Changing an antibody Fv against a Pseudoalteromonas carrier domain

The target is a carrier domain-containing protein from Pseudoalteromonas, possibly just one domain of it. The site is a patch of helices and loop with both acidic and hydrophobic side chains.

Target sequence: MATRESLLDYIQQFLEERGVLLASSSLESYNFVTEGALDSFEILTLTMGIEAHFSVEVSPELLLDEKNAIVGNLVSAVLGKA

Starting Fv: VH: QVQLQQSGADLVRPGASVKLSCTASGFTYTNYFIHWVKQRPEQGLEWIGRIAMGSGVQKYAPKFQDKATLTADTSSNTAYLQLSSLTSEDTAVYYCGRDDPDASWGQGTTLTVSS VL: DIVMTQSQKLMSTSVGDRVSITCKASQIIDEPVAWYQQKPGQSPKPLIYLASKRYTGVPDRFTGSGSGTDFTLTINNVQSDDLADYFCLQFKQLPRTFGAGTKLELK

The two are predicted to dock like this:
């Protein structure tokens, strides 16, 4: 079941696997595009991983809105569809 | 049609440094990554690293951390791979690639390090 | 580093055959696998990403499958134009790593 906490945990783990270590207090404001943390394949992997793990739809159009590259905004957008 | 044009073949002496270029065209956005890959004639492909063109943030494979330096000139949409302290092991074809669902690779640059 | 192993370096086939090229990861990766085709003197061409999704312009006879550690590129109805080297790539974590390649040649 997708919750704000479980989505944040998933994304934090995903970023840690790629060498991005963030305090939990910094996670929601983190922009994984402008910080250069995730390339386009990694962004696809993240969105497909969220879809698979939480059984939700994360359309490519969601990330056309650049504010959704901020972790907290992405989580809110995913929950708004759940 | 995205195009990645790489600099021409180069012949260099051991111990020297070289700077290879990769110029992107055919699109207008500025936040993208250029990846660099090494291919030796009898070897597979080795990922060297990537640079975020918008921010300049670099990541390297550990094997290349002390060999390669990635830089970018956003005004010309050009990424650079500098290789230092060249040896015969650096003789290879070097590719740049943009990672997106339509993935584009440059034509490759042959570097020959001759004793 | 995640090691990607292509156990077959060379596979012989005939036009019209179905072939499967395998790639095994040294640890679990779910879907972040890509496949590339390379012909002599050319740049690698992308075929498959996220284990099973075809890049634009890639014929339907190329299919990707697998999850976990075992991944397969299947070529149905092999054409002479398909005779090339094939590489898998993982992009689950950095550094990205390639398999050593499988050469597909005509019997």
């Amino acid at each position: 079941m997708a919750t704000r906490e479980s989505l944040l945990d998933y994304i934090q783990q995903f970023l840690e696997e790629r060498g991005v270590l963030l305090a939990s207090s910094s996670l929601e404001s983190y922009n994984f595009v402008t910080e250069g943390a995730l390339d386009s394949f990694e962004i696809l992997t993240l969105t497909m991983g969220i879809e698979a793990h939480f059984s939700v739809e994360v359309s490519p159009e969601l990330l056309l809105d650049e504010k959704n590259a901020i972790v907290g905004n992405l989580v809110s957008a995913v929950l708004g569809k759940a | 049609q995205v195009q990645l044009q790489q600099s021409g073949a180069d012949l260099v002496r051991p111990g020297a440094s070289v700077k290879l270029s990769c110029t992107a065209s055919g699109f207008t956005y500025t936040n993208y990554f250029i990846h660099w890959v090494k291919q030796r004639p009898e070897q597979g492909l080795e990922w060297i690293g990537r640079i975020a063109m918008g921010s300049g943030v670099q990541k390297y494979a550990p094997k290349f951390q002390d060999k390669a330096t990635l830089t970018a000139d956003t005004s010309s949409n050009t990424a650079y791979l500098q290789l230092s302290s060249l040896t015969s092991e650096d003789t290879a074809v070097y590719y740049c690639g943009r990672d997106d669902p339509d993935a584009s690779w440059g034509q490759g640059t042959t570097l020959t390090v001759s004793s | 580093d995640i090691v990607m192993t292509q156990s077959q370096k060379l596979m012989s086939t005939s036009v019209g055959d179905r072939v499967s090229i395998t790639c095994k990861a040294s640890q679990i990766i779910d879907e972040p696998v890509a496949w590339y085709q390379q012909k002599p003197g050319q740049s690698p061409k992308p075929l498959i990403y996220l284990a099973s999704k075809r890049y634009t312009g890639v014929p339907d006879r190329f299919t990707g499958s697998g999850s976990g550690t075992d991944f397969t590129l299947t070529i149905n109805n092999v054409q002479s134009d398909d005779l090339a080297d094939y590489f898998c790539l993982q992009f689950k974590q950095l550094p990205r790593t390639f398999g050593a390649g499988t050469k597909l040649e005509l019997k």

Numbering is sequential along each chain, and binder residues are marked heavy or light. All structures and binding effects here are computed, not measured, and may be mistaken. The starting Fv has no reliably modelled binding position.

The first candidate changes heavy D to G at position 100, light K to S at 92 and light L to R at 94. The predicted effect is positive. Light R94 forms a salt bridge with target E42, hydrogen bonds to the target A37 backbone and rests against target R18. The light S92 backbone also bonds to that arginine, while heavy G100 only grazes the target. Adding positive charge and removing an aspartate plausibly suit this acidic patch, though no change is isolated. This becomes the running best.

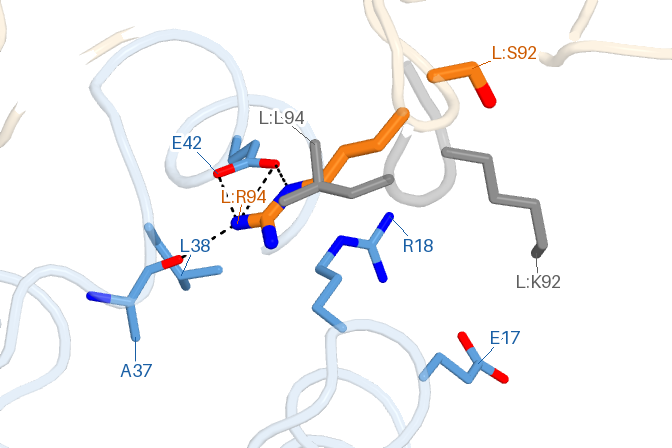
Light L to R at 94 and K to S at 92 near target R18, A37 and E42, with old side chains gray, new ones orange and target residues blue. Throughout, dashed lines are the polar contacts of just the one model drawn; the discussion ignores those that don't recur across predictions.

Next come heavy D to N at position 99, light A to V at 34 and light Y to F at 49. The result is expected to be a much weaker binder. All three original residues touch target F41, and the model can no longer place the Fv reliably. The surroundings of that ring may be sensitive to even conservative changes.

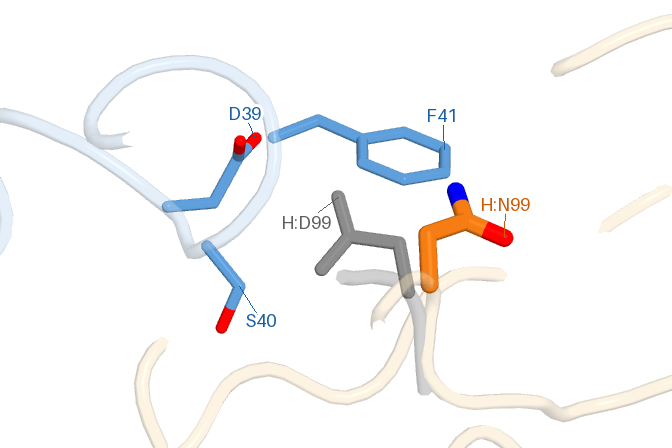
Heavy D to N at 99, laid onto the earlier pose, with target D39, S40 and F41.

Heavy T to V at position 30 with light F to Y at 91 is predicted to be very damaging. Valine lacks the hydroxyl that bonds to target E66, while tyrosine adds one to a ring lying against target F41. Either could explain why no dependable pose emerges.

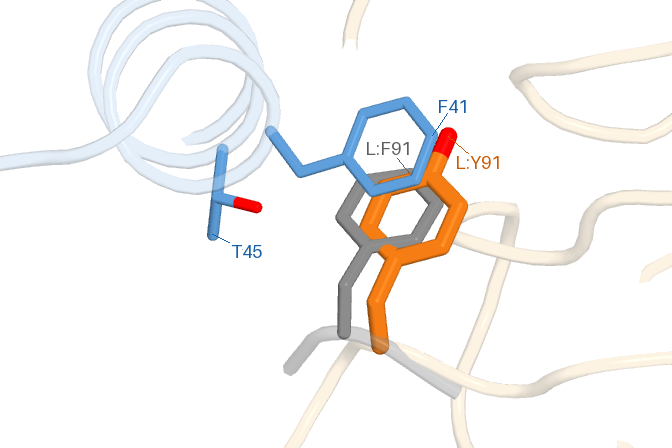
Light F to Y at 91 beside target F41 and T45.

For heavy D to S at position 99 alone, the predicted effect is strongly negative. The aspartate sits near target D39, so removing its charge looks attractive. But it also contacts target S40 and bonds to the target F41 backbone, and with serine the pose becomes uncertain. That fit apparently outweighs the repulsion.

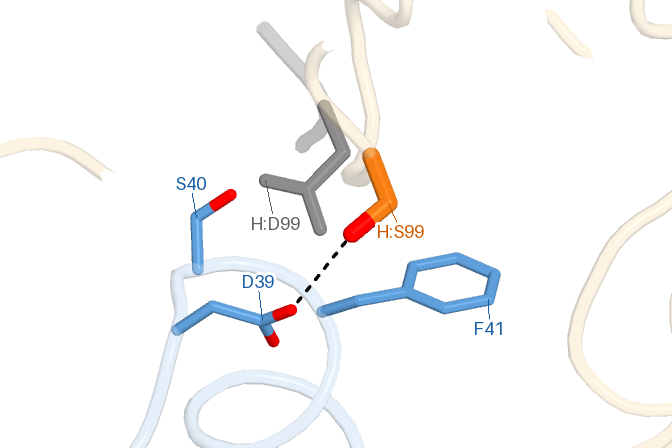
Heavy D to S at 99 with target D39, S40 and F41.

The next candidate combines heavy F to W at position 33, S to R at 55 and V to A at 57 with light Y to W at 49. Much weaker binding is expected. Heavy F33 and V57 lie on the target loop around G36, heavy S55 skims it, and light Y49 meets target F41 and L44. Resizing them all may spoil the fit, and no trustworthy pose remains.

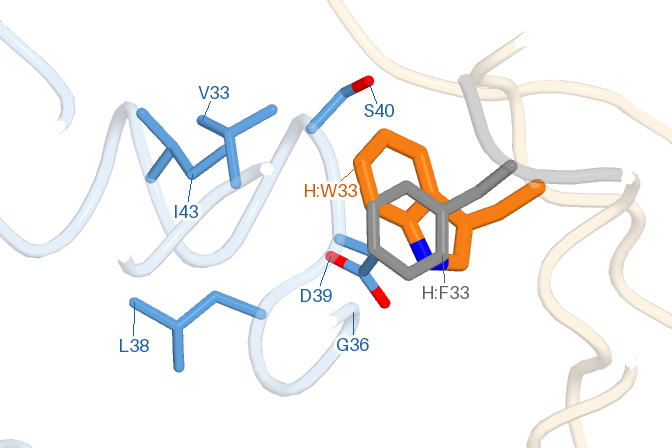
Heavy F to W at 33 with target G36, L38 and D39.

Heavy V to Y at position 57, plus light Y to M at 55, F to W at 91 and R to Y at 96, gives a negative predicted effect. Light R96 had a salt bridge with target D39, and all three light residues were near target F41. With the new pose uncertain, the contacts cannot single out a cause.

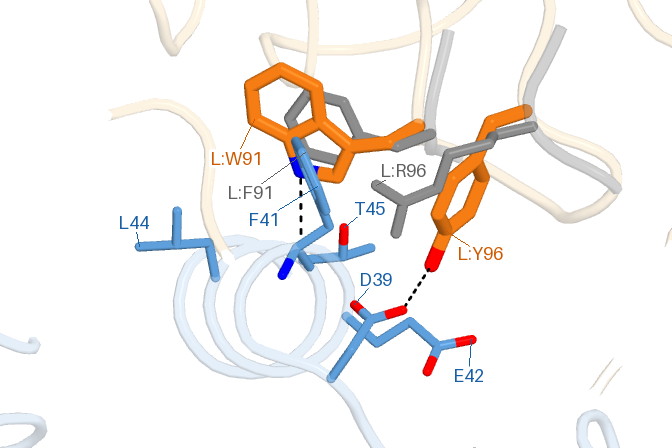
Light F to W at 91 and R to Y at 96 around target D39 and F41.

Another candidate takes heavy N to L at position 31 and light E to D at 31, F to W at 91 and S to N at 92. It is expected to bind far more weakly. Light E31 had touched target M48 and light S92 had bonded to target R18. The Fv again lacks a settled position, perhaps because tryptophan crowds target F41.

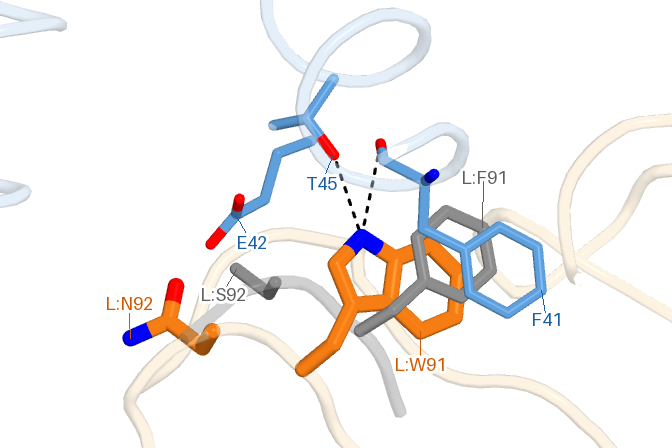
Light F to W at 91 and S to N at 92 with target F41, E42 and T45.

Changing heavy D to W at position 99 and P to N at 101, along with light E to L at 31 and S to L at 92, is predicted to be highly damaging. Tryptophan cannot reproduce the aspartate's small polar fit, and asparagine is a less natural partner than proline for target L44. With no reliable pose, these remain guesses.

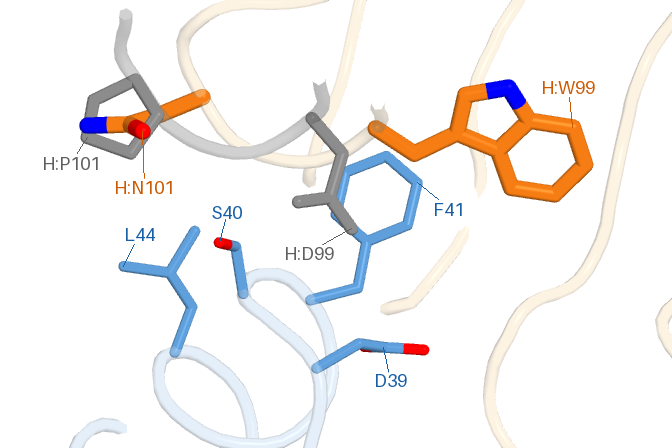
Heavy D to W at 99 and P to N at 101 near target S40, F41 and L44.

Now light R to Y at position 96 is tried alone, and the predicted effect is strongly positive. The salt bridge with target D39 gives way to a hydrogen bond, and the ring lies against both target D39 and F41. Heavy H35 now reaches target F41, light A34 leaves it, and heavy D99 shifts its bonding to target S40. Tyrosine seems to serve the acid and its aromatic neighbor at once, a benefit hidden in the earlier combination. This is the new running best.

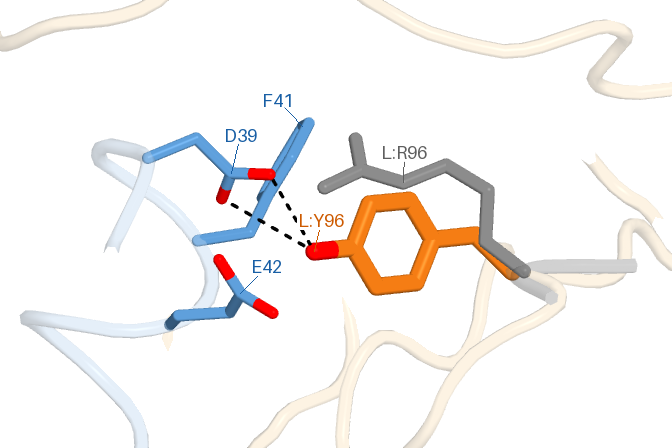
Light R to Y at 96 with target D39, F41 and E42.

With heavy Y to R at position 29, heavy R to D at 50 and light F to L at 91, a far weaker binder is expected. Heavy R50 forms salt bridges with target D39 and E42 and bonds to the loop backbone, so an acid there probably turns attraction into repulsion. Light 91 also loses its ring, and no convincing pose results.

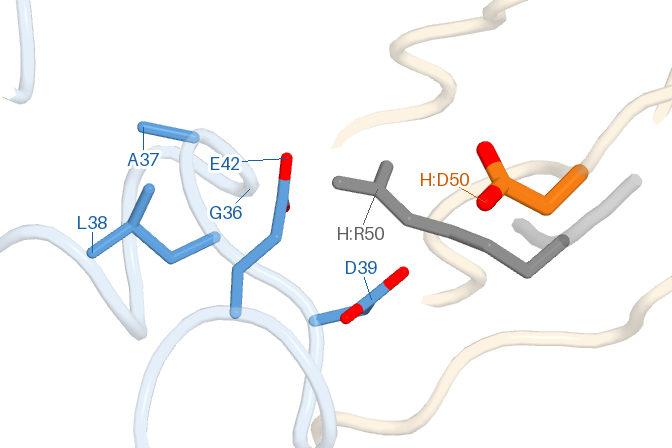
Heavy R to D at 50 with target G36, A37, D39 and E42.

Heavy V to Y at position 57 and light F to W at 91 return as a pair, with a strongly negative predicted effect. Both enlarge residues already in contact, heavy V57 with target G36 and light F91 with target F41 and L44. Crowding could explain the loss of a clear pose.

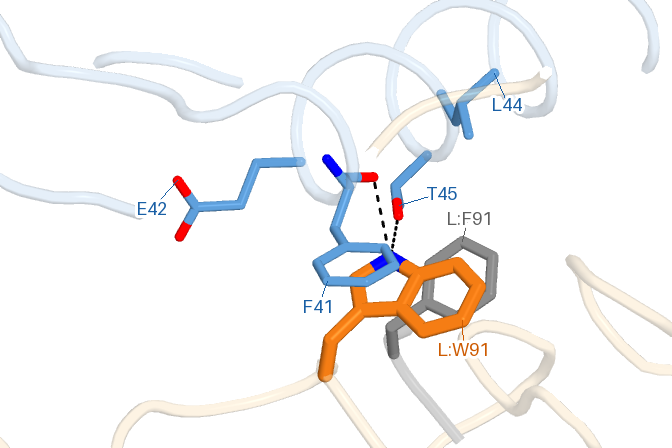
Light F to W at 91 beside target F41, L44 and T45.

Heavy P to L at position 101 with light E to K at 31 is predicted to be advantageous. Each keeps its partner, target L64 and M48 respectively. Light Y49 gains target P60, and light L50 picks up target M48 as light D30 and P32 leave it. Better hydrophobic fit or less negative charge may be responsible. Both changes join the running best.

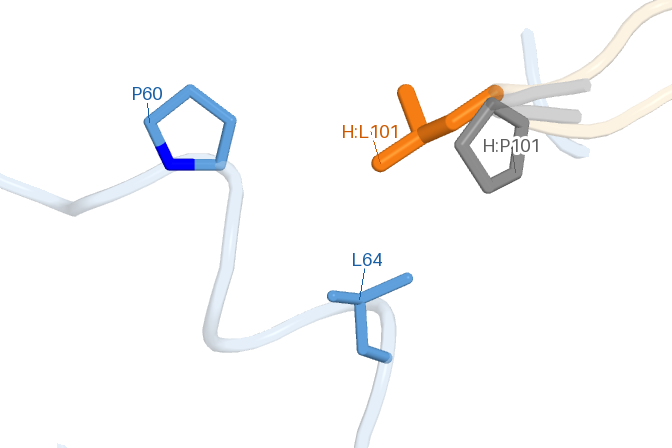
Heavy P to L at 101 with target P60 and L64.

Next are heavy F to I at position 33 and A to T at 52, with light L to I at 50 and F to N at 91. Predicted binding is much weaker. Heavy I33 loses target G36 and L38, although heavy T52 now meets G36. Light I50 keeps its partners, but light N91 loses target L44 and the backbone bond to target T45. The smaller replacements for the rings seem to cover too little surface.

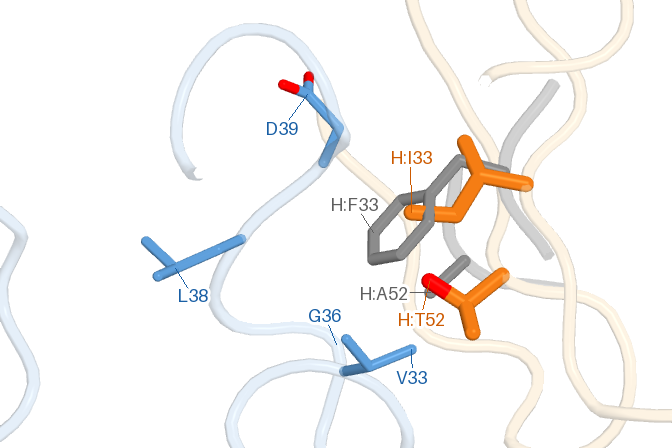
Heavy F to I at 33 and A to T at 52 with target G36, L38 and D39.

Heavy R to Q at position 50 and D to E at 99, together with light Y to F at 49 and Y to G at 96, are predicted to do severe damage. Glutamine cannot make salt bridges, and glycine leaves no side chain against target D39 and F41. Those losses may be why the model finds no secure placement.

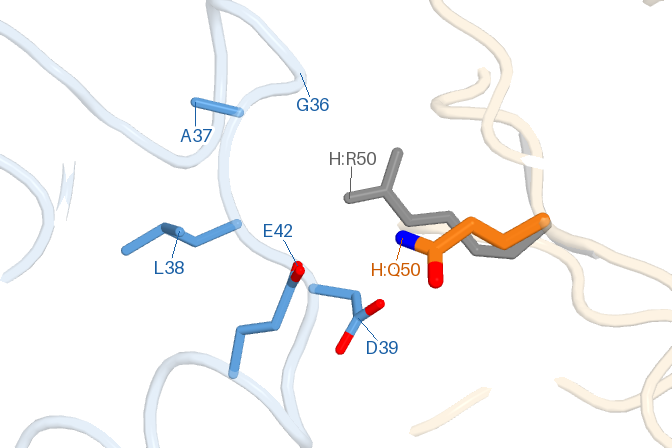
Heavy R to Q at 50, laid onto the earlier pose, with target A37, D39 and E42.

Light Y to K at position 96, by itself, is expected to give a much weaker binder. Lysine restores a salt bridge with target D39 and still touches target F41. However, heavy H35 loses that ring, heavy D99 loses its bond to the target S40 side chain, and heavy L101 leaves target L64. As with arginine, charge pairing seems a poor substitute for tyrosine's fit.

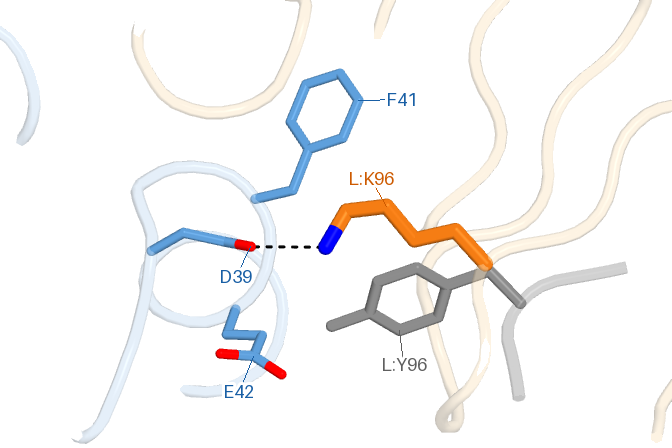
Light Y to K at 96 with target D39, F41 and E42.

For heavy V to I at position 57, heavy G to R at 100 and light F to H at 91, the predicted effect is sharply negative. Heavy I57 keeps target G36, and light H91 even adds hydrogen bonds to target T45 and the F41 backbone. Heavy R100 loses glycine's backbone bond to target S40, though heavy D99 gains one. The contacts do not clearly explain the drop.

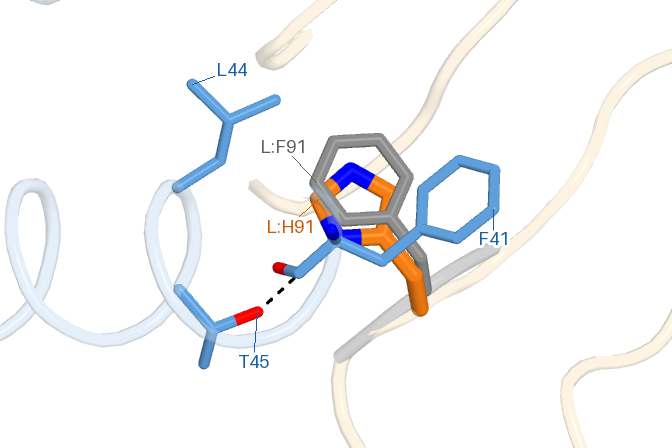
Light F to H at 91 with target F41, L44 and T45.

A candidate with heavy D to Y at position 99, light L to Y at 50 and light S to Y at 92 is expected to bind much more weakly. Heavy Y99 reaches target F41 but keeps only a backbone bond to target S40, and light Y50 loses target L44. Heavy R50 also loses target E42 and A37, suggesting that the added bulk shifts the interface.

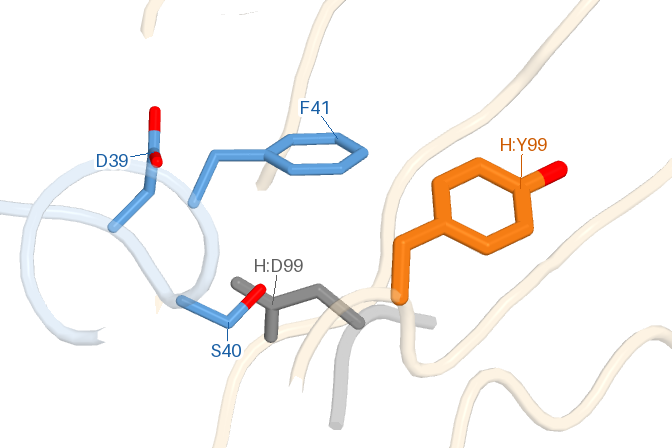
Heavy D to Y at 99 with target D39, S40 and F41.

Heavy Y to S at position 29 and Q to T at 58, with light P to V at 32 and Y to H at 55, yield what is expected to be a stronger binder. Light V32 meets target M48, where proline met target T45. Heavy S29 just brushes target E66, and the other two make no steady contact. Valine suits methionine, but the contacts explain little of the gain. These changes are kept.

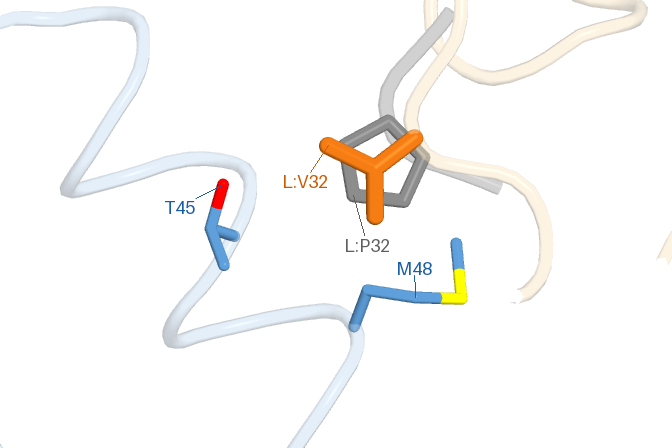
Light P to V at 32 with target T45 and M48.

That candidate is the overall best, with a confidently modelled interface and far stronger predicted binding than the start.

Final Fv: VH: QVQLQQSGADLVRPGASVKLSCTASGFTSTNYFIHWVKQRPEQGLEWIGRIAMGSGVTKYAPKFQDKATLTADTSSNTAYLQLSSLTSEDTAVYYCGRDGLDASWGQGTTLTVSS VL: DIVMTQSQKLMSTSVGDRVSITCKASQIIDKVVAWYQQKPGQSPKPLIYLASKRHTGVPDRFTGSGSGTDFTLTINNVQSDDLADYFCLQFSQRPYTFGAGTKLELK

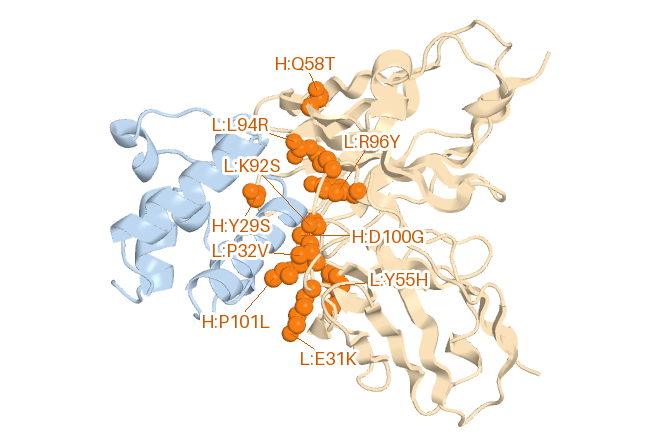
The whole final complex, with the target pale blue, the binder pale orange and side chains that differ from the start as orange spheres.

The predictions favor a binder centered on target D39, S40, F41 and E42. The single changes give the clearest evidence: tyrosine over arginine or lysine at light 96, and aspartate over serine at heavy 99, despite the nearby acid. Positive charge appears useful at heavy R50 and light R94, which pair with the target's acids.

Around that center, the models favor heavy F33 and V57 on the target's G36 loop, and heavy H35, light L89 and light F91 against target F41. Light Y49, L50 and V32 and heavy L101 supply hydrophobic cover for target L44, M48, P60 and L64. They argue against replacing heavy R50 or light F91 and against bulk at heavy 99 and 100, though those changes were only tried in groups. An extra salt bridge or hydrogen bond does not by itself improve predicted binding here.